A methionine in a surface loop, two residues along from an aspartate, marked the binding site on the target, a Roadblock/LAMTOR2 domain-containing protein from Actinomycetes. The binder was a 64-residue miniprotein. All structures and binding outcomes here were computed, and none was tested by experiment.

Target sequence: MDKEAVLKELTALRADVPGVTETATASVDGMLLVADTDEARPDVLAALAATTLGLGKSTGHETGMGELREVVVRCAGGHIVVYAVGKKALMVVLGDEGLDVARLHVRSRTTVQNLADLVEP

Starting binder: SRREFKGLSDDTTPEEFLEIGRGIAEILRENLGPVLPPGEFRAFMADNRAKVAEHYRDFLAARA

Computed backbone of the complex, before any changes:
């Protein structure tokens, strides 16, 4: 896996979407691949993001909504957004209180597509 | 402080892979155990173990 290319995609997303503060990619079992983080512990973030995504996938399956795209966790201090990346990976995005989640979703489509090619053979 | 954690890389050994997997299980236990009903917690831990086991087989096969 080309870790420099993955990091470039993560840093580009952070630069292009105001309010995005930290990002990481991980496998769906919670193993960290690449982190663009500052305050967050990337190993903890990766493990919890994988569990969050798994819950989202199960909820979508049980309700007949189809394939999960993302999970949004809205907190008093900001946002945690977990995107499915291909079948076996994810991207987790941390944002501050002012993050425009809709703008993030629009911009992140390119990031998710590019990451899917980078993290899967 | 655990600021120097590294992710999976091309030089990750099988022993290191399994250590990372155990670390994930510890993180899940510490963070999910207190907030989930016991049945749901056990199901999440079992699911994670299954995912790690599948990934480990793929990891070993890629090194063969």
């Amino acid at each position: 896996m080309d870790k420099e290319a993955v990091l470039k995609e993560l840093t580009a997303l952070r630069a292009d979407v105001p309010g995005v503060t930290e990002t990481a990619t991980a496998s769906v079992d919670g193993m960290l691949l690449v982190a663009d983080t500052d305050e967050a512990r990337p190993d903890v973030l990766a493990a919890l993001a994988a569990t969050t995504l798994g819950l989202g996938k199960s909820t979508g399956h049980e309700t007949g909504m189809g394939e999960l795209r993302e999970v949004v966790v809205r907190c008093a201090g900001g946002h945690i957004v977990v995107y499915a990346v291909g079948k076996k990976a994810l991207m987790v995005v941390l944002g501050d209180e002012g993050l425009d989640v809709a703008r993030l979703h629009v911009r992140s489509r390119t990031t998710v597509q590019n990451l899917a090619d980078l993290v899967e053979p | 402080s655990r600021r120097e954690f590294k992710g999976l890389s091309d030089d990750t050994t099988p022993e290191e892979f399994l250590e990372i997997g155990r670390g994930i299980a510890e993180i899940l236990r510490e963070n999910l155990g207190p907030v989930l009903p016991p049945g749901e917690f056990r199901a999440f831990m079992a699911d994670n173990r299954a995912k790690v086991a599948e990934h480990y087989r793929d990891f070993l096969a890629a090194r063969a």

The binder's N-terminal loop and first helix gathered around that methionine, Met31, while its second helix faced the aspartate, Asp29. Both helices also touched a target helix bearing Ala47, Leu48 and Thr51. Each candidate was made from, and compared with, the best design so far, called the reference.

## Candidate 1: K51E

Lys51, in the binder's second helix, lay against target Asp29. With K51E in place, predicted binding fell sharply, and the starting design remained the reference. No reliable complex emerged, but the swap probably set one negative charge against another.

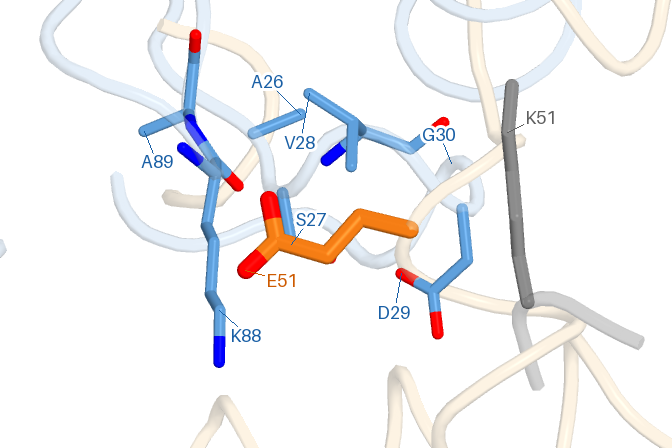
K51E overlaid on the reference pose near target Asp29 and Lys88, with the old side chain gray, the new one orange and target residues blue. Throughout, dashed lines are the polar contacts of just the one model drawn; some don't hold up in repeat predictions, and the text doesn't count them.

## Candidate 2: V52I

The binder's neighbouring Val52 also rested on target Asp29. Predicted affinity with V52I was severely compromised, and the swap was dropped. The binder could not be placed with confidence, so crowding by the extra carbon was only a possible explanation.

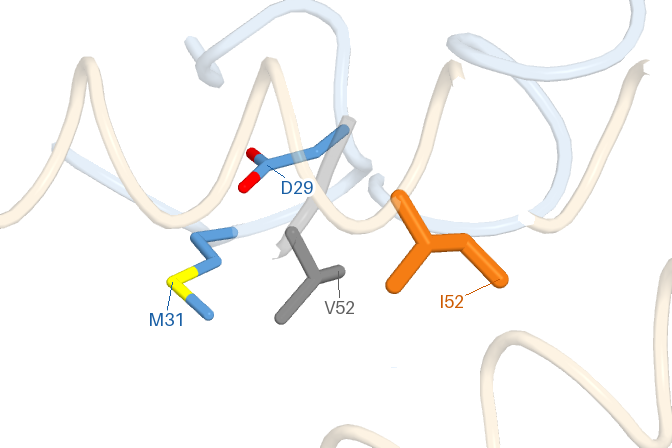
V52I overlaid on the reference pose beside target Asp29 and Met31.

## Candidate 3: N31E

Asn31, in the binder's first helix, touched target Leu48. Modelled binding with N31E improved, making this the reference. Glu31 kept that contact, reached target Val44 and formed a salt bridge with target Arg41. Its greater length and its charge may both have helped.

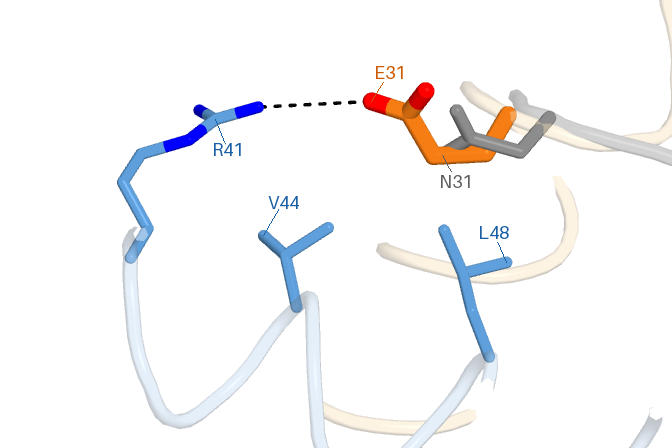
N31E with target Arg41, Val44 and Leu48.

## Candidate 4: F5L, G7P and I24V

In the binder's loop, Phe5 lay on target Pro42 and Asp43, and Gly7 grazed target Lys3, Leu32 and Leu33. Ile24, in the first helix, covered target Gly30 and Met31. With F5L, G7P and I24V in place, predicted binding rose greatly, and all three were carried forward.

Leu5 touched Asp43 and made a backbone hydrogen bond to it, Pro7 settled on target Leu32, and Val24 kept the isoleucine's partners. Elsewhere, binder Val52 reached Met31, while binder Arg2 and Glu4 came near like charges on target Arg41 and Asp43. Proline may have stiffened the loop, but this comparison could not apportion the credit.

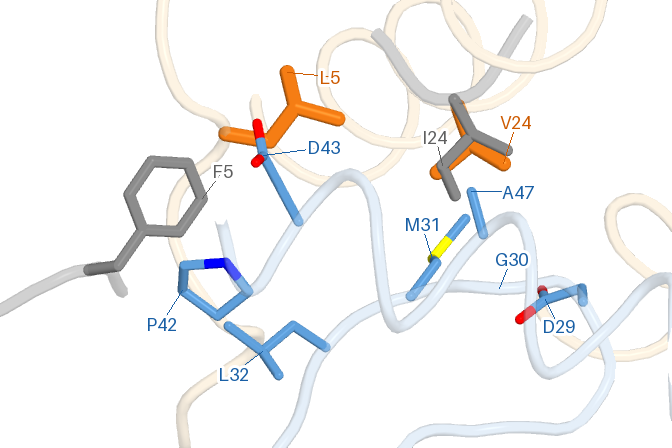
I24V and F5L with target Gly30, Met31, Pro42 and Asp43.

## Candidate 5: V24N

Binder Val24 sat against target Gly30 and Met31. Computed affinity with V24N was much reduced, so valine stayed. There was no trustworthy pose to inspect, but burying a polar amide against methionine probably cost hydrogen bonds to water without replacing them.

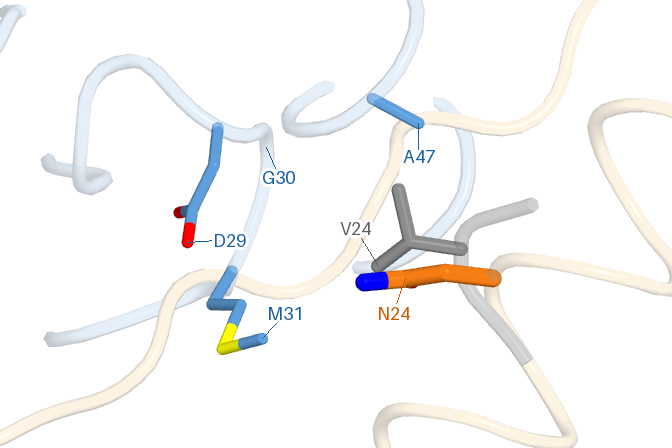
V24N overlaid on the reference pose at target Gly30 and Met31.

## Candidate 6: E4I

Glu4, in the binder's loop, lay near the similarly charged target Asp43. Predicted binding with E4I held about level, and the reference stood. Ile4 removed the charge pairing and touched Asp43, which suggested that the repulsion had cost little.

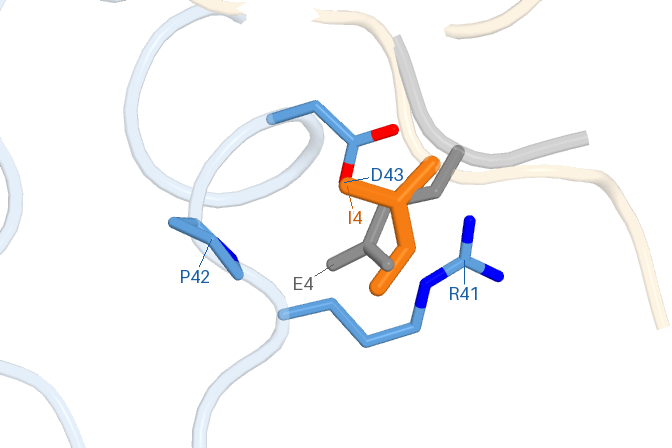
E4I with target Arg41, Pro42 and Asp43.

## Candidate 7: H55R

His55, in the binder's second helix, leaned on target Asp29 and hydrogen-bonded to it. With H55R in place, modelled binding fell steeply, and histidine was retained. Arg55 formed a salt bridge with Asp29 and a hydrogen bond to target Ser27, while binder Glu4 no longer lay close to target Asp43. These apparently favorable changes did not explain the loss.

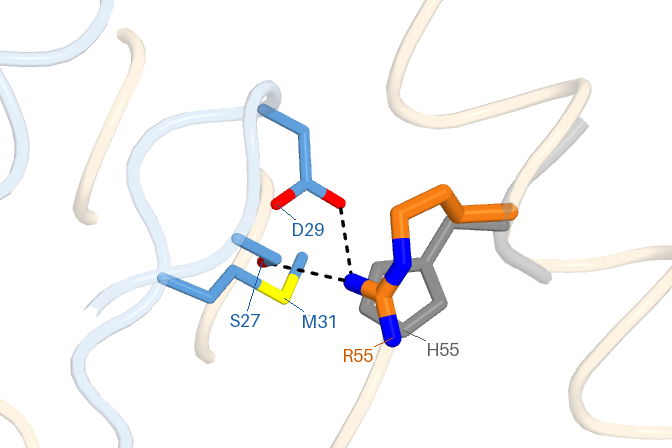
H55R with target Ser27, Asp29 and Met31.

## Candidate 8: F44V

Phe44, in the binder's second helix, contacted target Thr51 and Leu55. Predicted affinity with F44V improved, and this candidate became the reference. The valine touched only Thr51, while binder Leu32 gained contact with target Leu48. Removing the bulky ring may have let the helices settle better against the target.

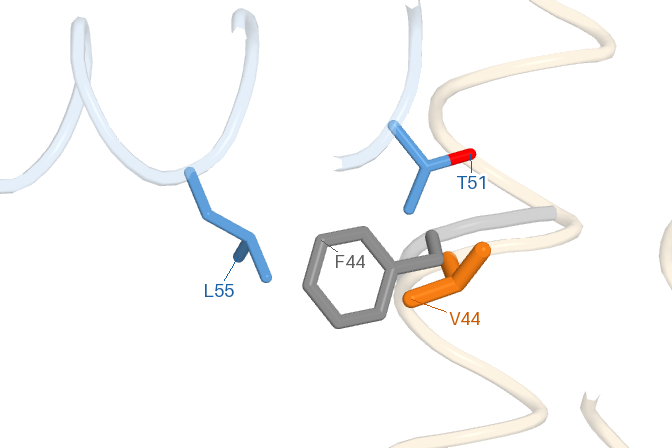
F44V with target Thr51 and Leu55.

## Candidate 9: E4Y, S9W and L32H

In the binder's loop, Glu4 lay near target Asp43 and Ser9 brushed target Lys3, while in its first helix Leu32 met target Leu48. Computed binding with E4Y, S9W and L32H worsened greatly, and none was kept. No dependable arrangement was found. Added bulk in the loop or a polar ring against Leu48 could each have contributed.

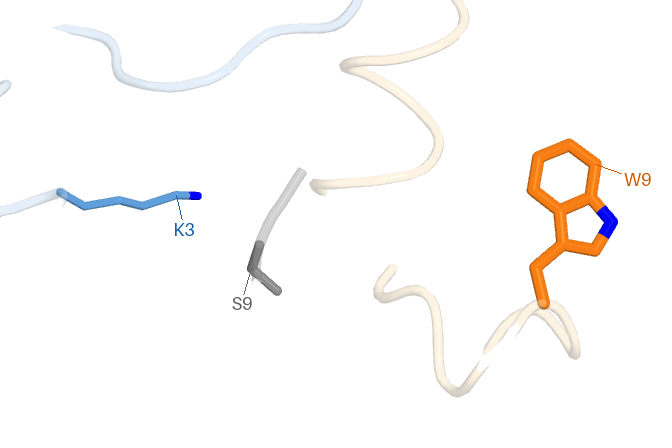
S9W overlaid on the reference pose near target Lys3.

## Candidate 10: R3N, D10E and F17Y

Arg3 of the binder's loop skimmed target Asp43, and Asp10 hydrogen-bonded to the backbone of target Met1. Phe17, in the first helix, rested on target Met31. With R3N, D10E and F17Y in place, predicted binding fell far below the reference, which was kept.

Asn3 still skimmed Asp43, but Glu10 lost the bond to Met1. Tyr17 stayed on Met31 and hydrogen-bonded to target Asp29, while binder His55 lost its own bond there. Competition for Asp29 was one plausible cause, although no swap was tested alone.

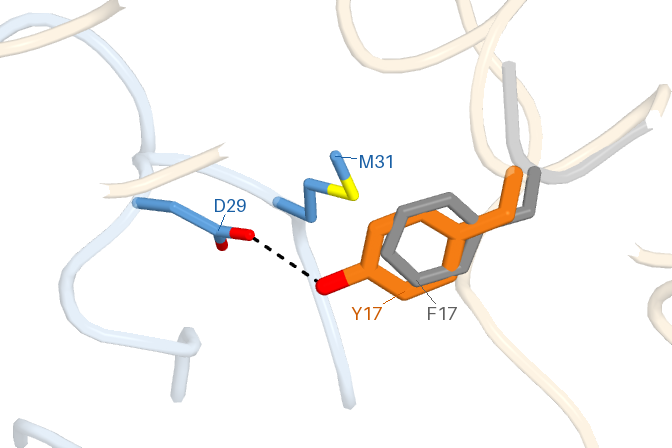
F17Y with target Asp29 and Met31.

## Candidate 11: E4I

Binder Glu4 still lay near target Asp43 in the reference that now carried F44V. Expected affinity with E4I was essentially unaltered, and glutamate stayed. Ile4 again touched Asp43, supporting the inference that this charge pairing mattered little.

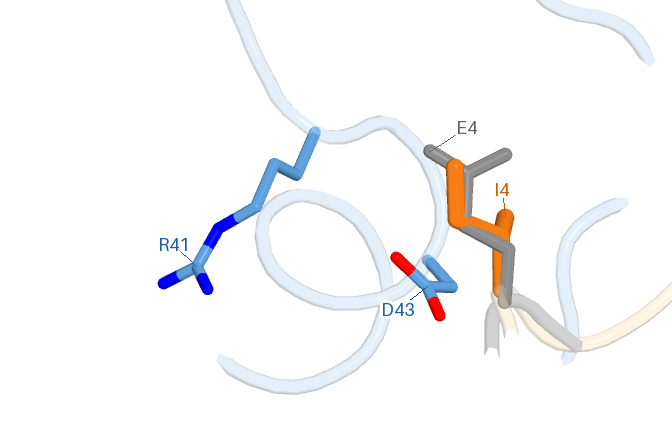
E4I with target Arg41 and Asp43.

## Candidate 12: L5F

Leu5, in the binder's loop, contacted target Asp43 and made a backbone hydrogen bond to it. Modelled binding with L5F, a return to the starting residue, worsened, so leucine was retained. Phe5 lay on target Leu32 and Pro42 instead, without the hydrogen bond. This reversal isolated one swap from candidate 4 and suggested that leucine helped by positioning the loop against Asp43.

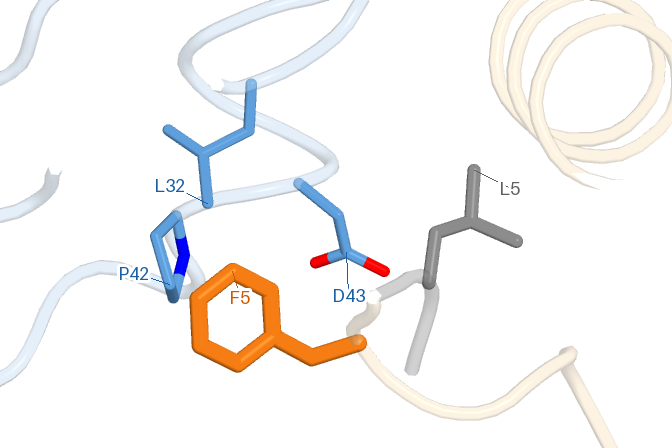
L5F with target Leu32, Pro42 and Asp43.

## Candidate 13: D58E

Asp58, in the binder's second helix, formed a salt bridge with target Lys88. With D58E in place, predicted binding stayed about level, and the reference was unchanged. Glu58 preserved the bridge and also lay against the lysine, so charge apparently mattered more than length.

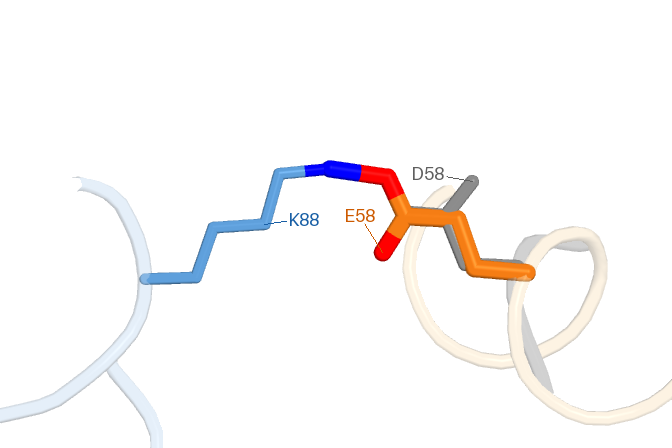
D58E with target Lys88.

## Candidate 14: E4W, L28F and E31P

Binder Glu4 neighboured target Asp43. In the binder's first helix, Leu28 touched target Ala47, and Glu31 lay across target Val44 and Leu48. Predicted affinity with E4W, L28F and E31P was severely compromised, and all three were discarded. The binder's placement was uncertain. Proline may have disrupted the helix, or the larger rings may not have fitted, but these effects could not be separated.

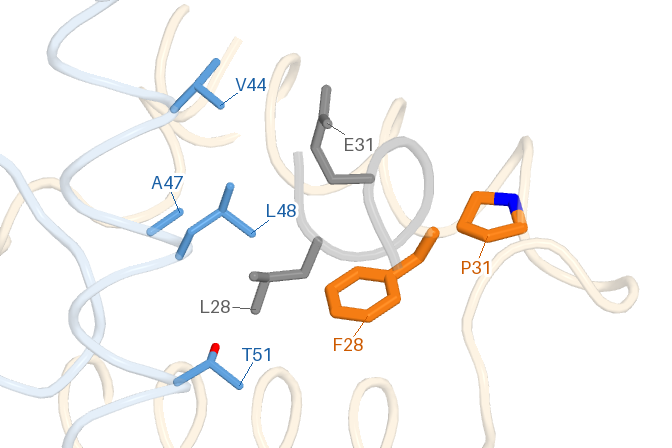
L28F and E31P overlaid on the reference pose near target Val44, Ala47 and Leu48.

## Candidate 15: F17R

The ring of binder Phe17 lay against target Met31. Computed binding with F17R worsened greatly, and phenylalanine stayed. Arg17 still touched Met31 and gained a salt bridge to target Asp29, while binder Lys51 bonded to the backbone of target Val28. However, binder Pro7 parted from target Leu33, binder Val24 left Met31, and binder Asn48 lost its hydrogen bond to the Asp29 backbone. The new charge pair seemed to come at the expense of the surrounding fit.

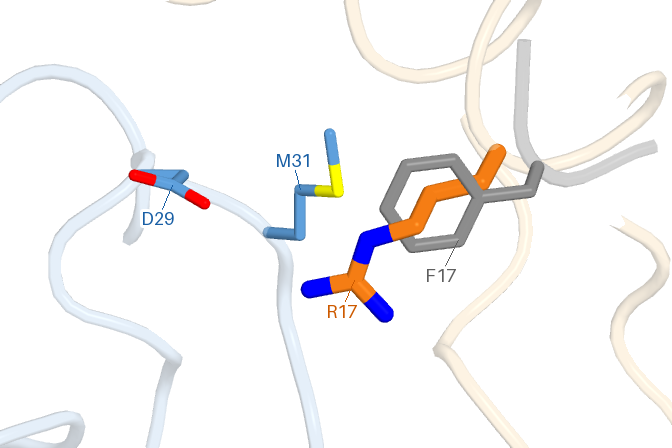
F17R with target Asp29 and Met31.

## Candidate 16: L8W

Leu8, in the binder's loop, nestled against target Met31 and Leu33 and made backbone hydrogen bonds with target Lys3 and Leu32. With L8W in place, predicted binding fell, and leucine was kept. Trp8 retained all these contacts, so they did not explain the decline, though its bulk may have strained the fit.

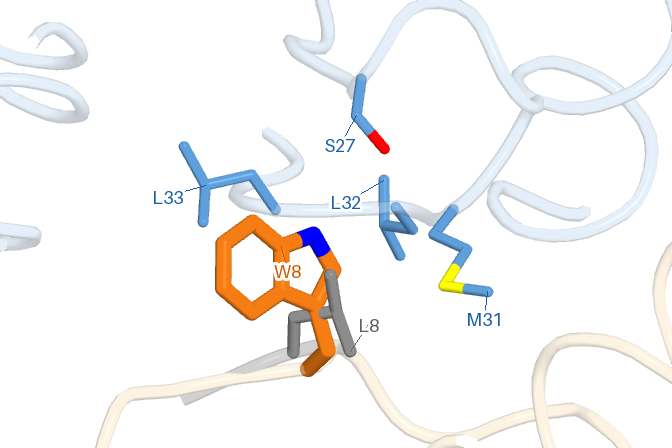
L8W with target Met31, Leu32 and Leu33.

## The resulting design

The best design was candidate 8, which carried F5L, G7P, I24V, N31E and F44V. Its interface was modelled with confidence, and its predicted binding was far better than that of the start.

Final binder: SRRELKPLSDDTTPEEFLEIGRGVAEILREELGPVLPPGEFRAVMADNRAKVAEHYRDFLAARA

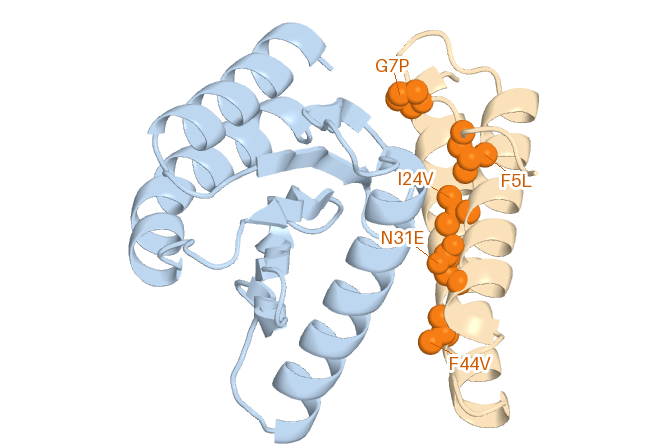
The final complex, with the target pale blue, the binder pale orange and side chains that differ from the start as orange spheres.

The predictions favored a nonpolar enclosure for target Met31, built from binder Leu8, Phe17, Ile20, Val24 and Val52. Beside it, target Asp29 was met by binder Asn48, Lys51 and His55, which supplied hydrogen bonds and a positive charge. Along the target helix, the preferred binder offered aliphatic side chains at positions 5, 27, 28, 32 and 44. It also carried glutamate at 31, although the salt bridge to target Arg41 was absent from the final model. Either acid at binder position 58 suited target Lys88, and position 4 accepted glutamate or isoleucine. Binder Pro7 and the shortening of Ile24 to valine were supported only as part of a group.

The changes to avoid in the binder, according to the predictions, were extra bulk at 5, 8, 44 or 52, a polar amide at 24 and an acid at 51. Arginine at 17 or 55 was also disfavored, even though each formed a salt bridge with target Asp29. In these models, the target favored closely fitting side chains around its methionine loop over added charge pairs.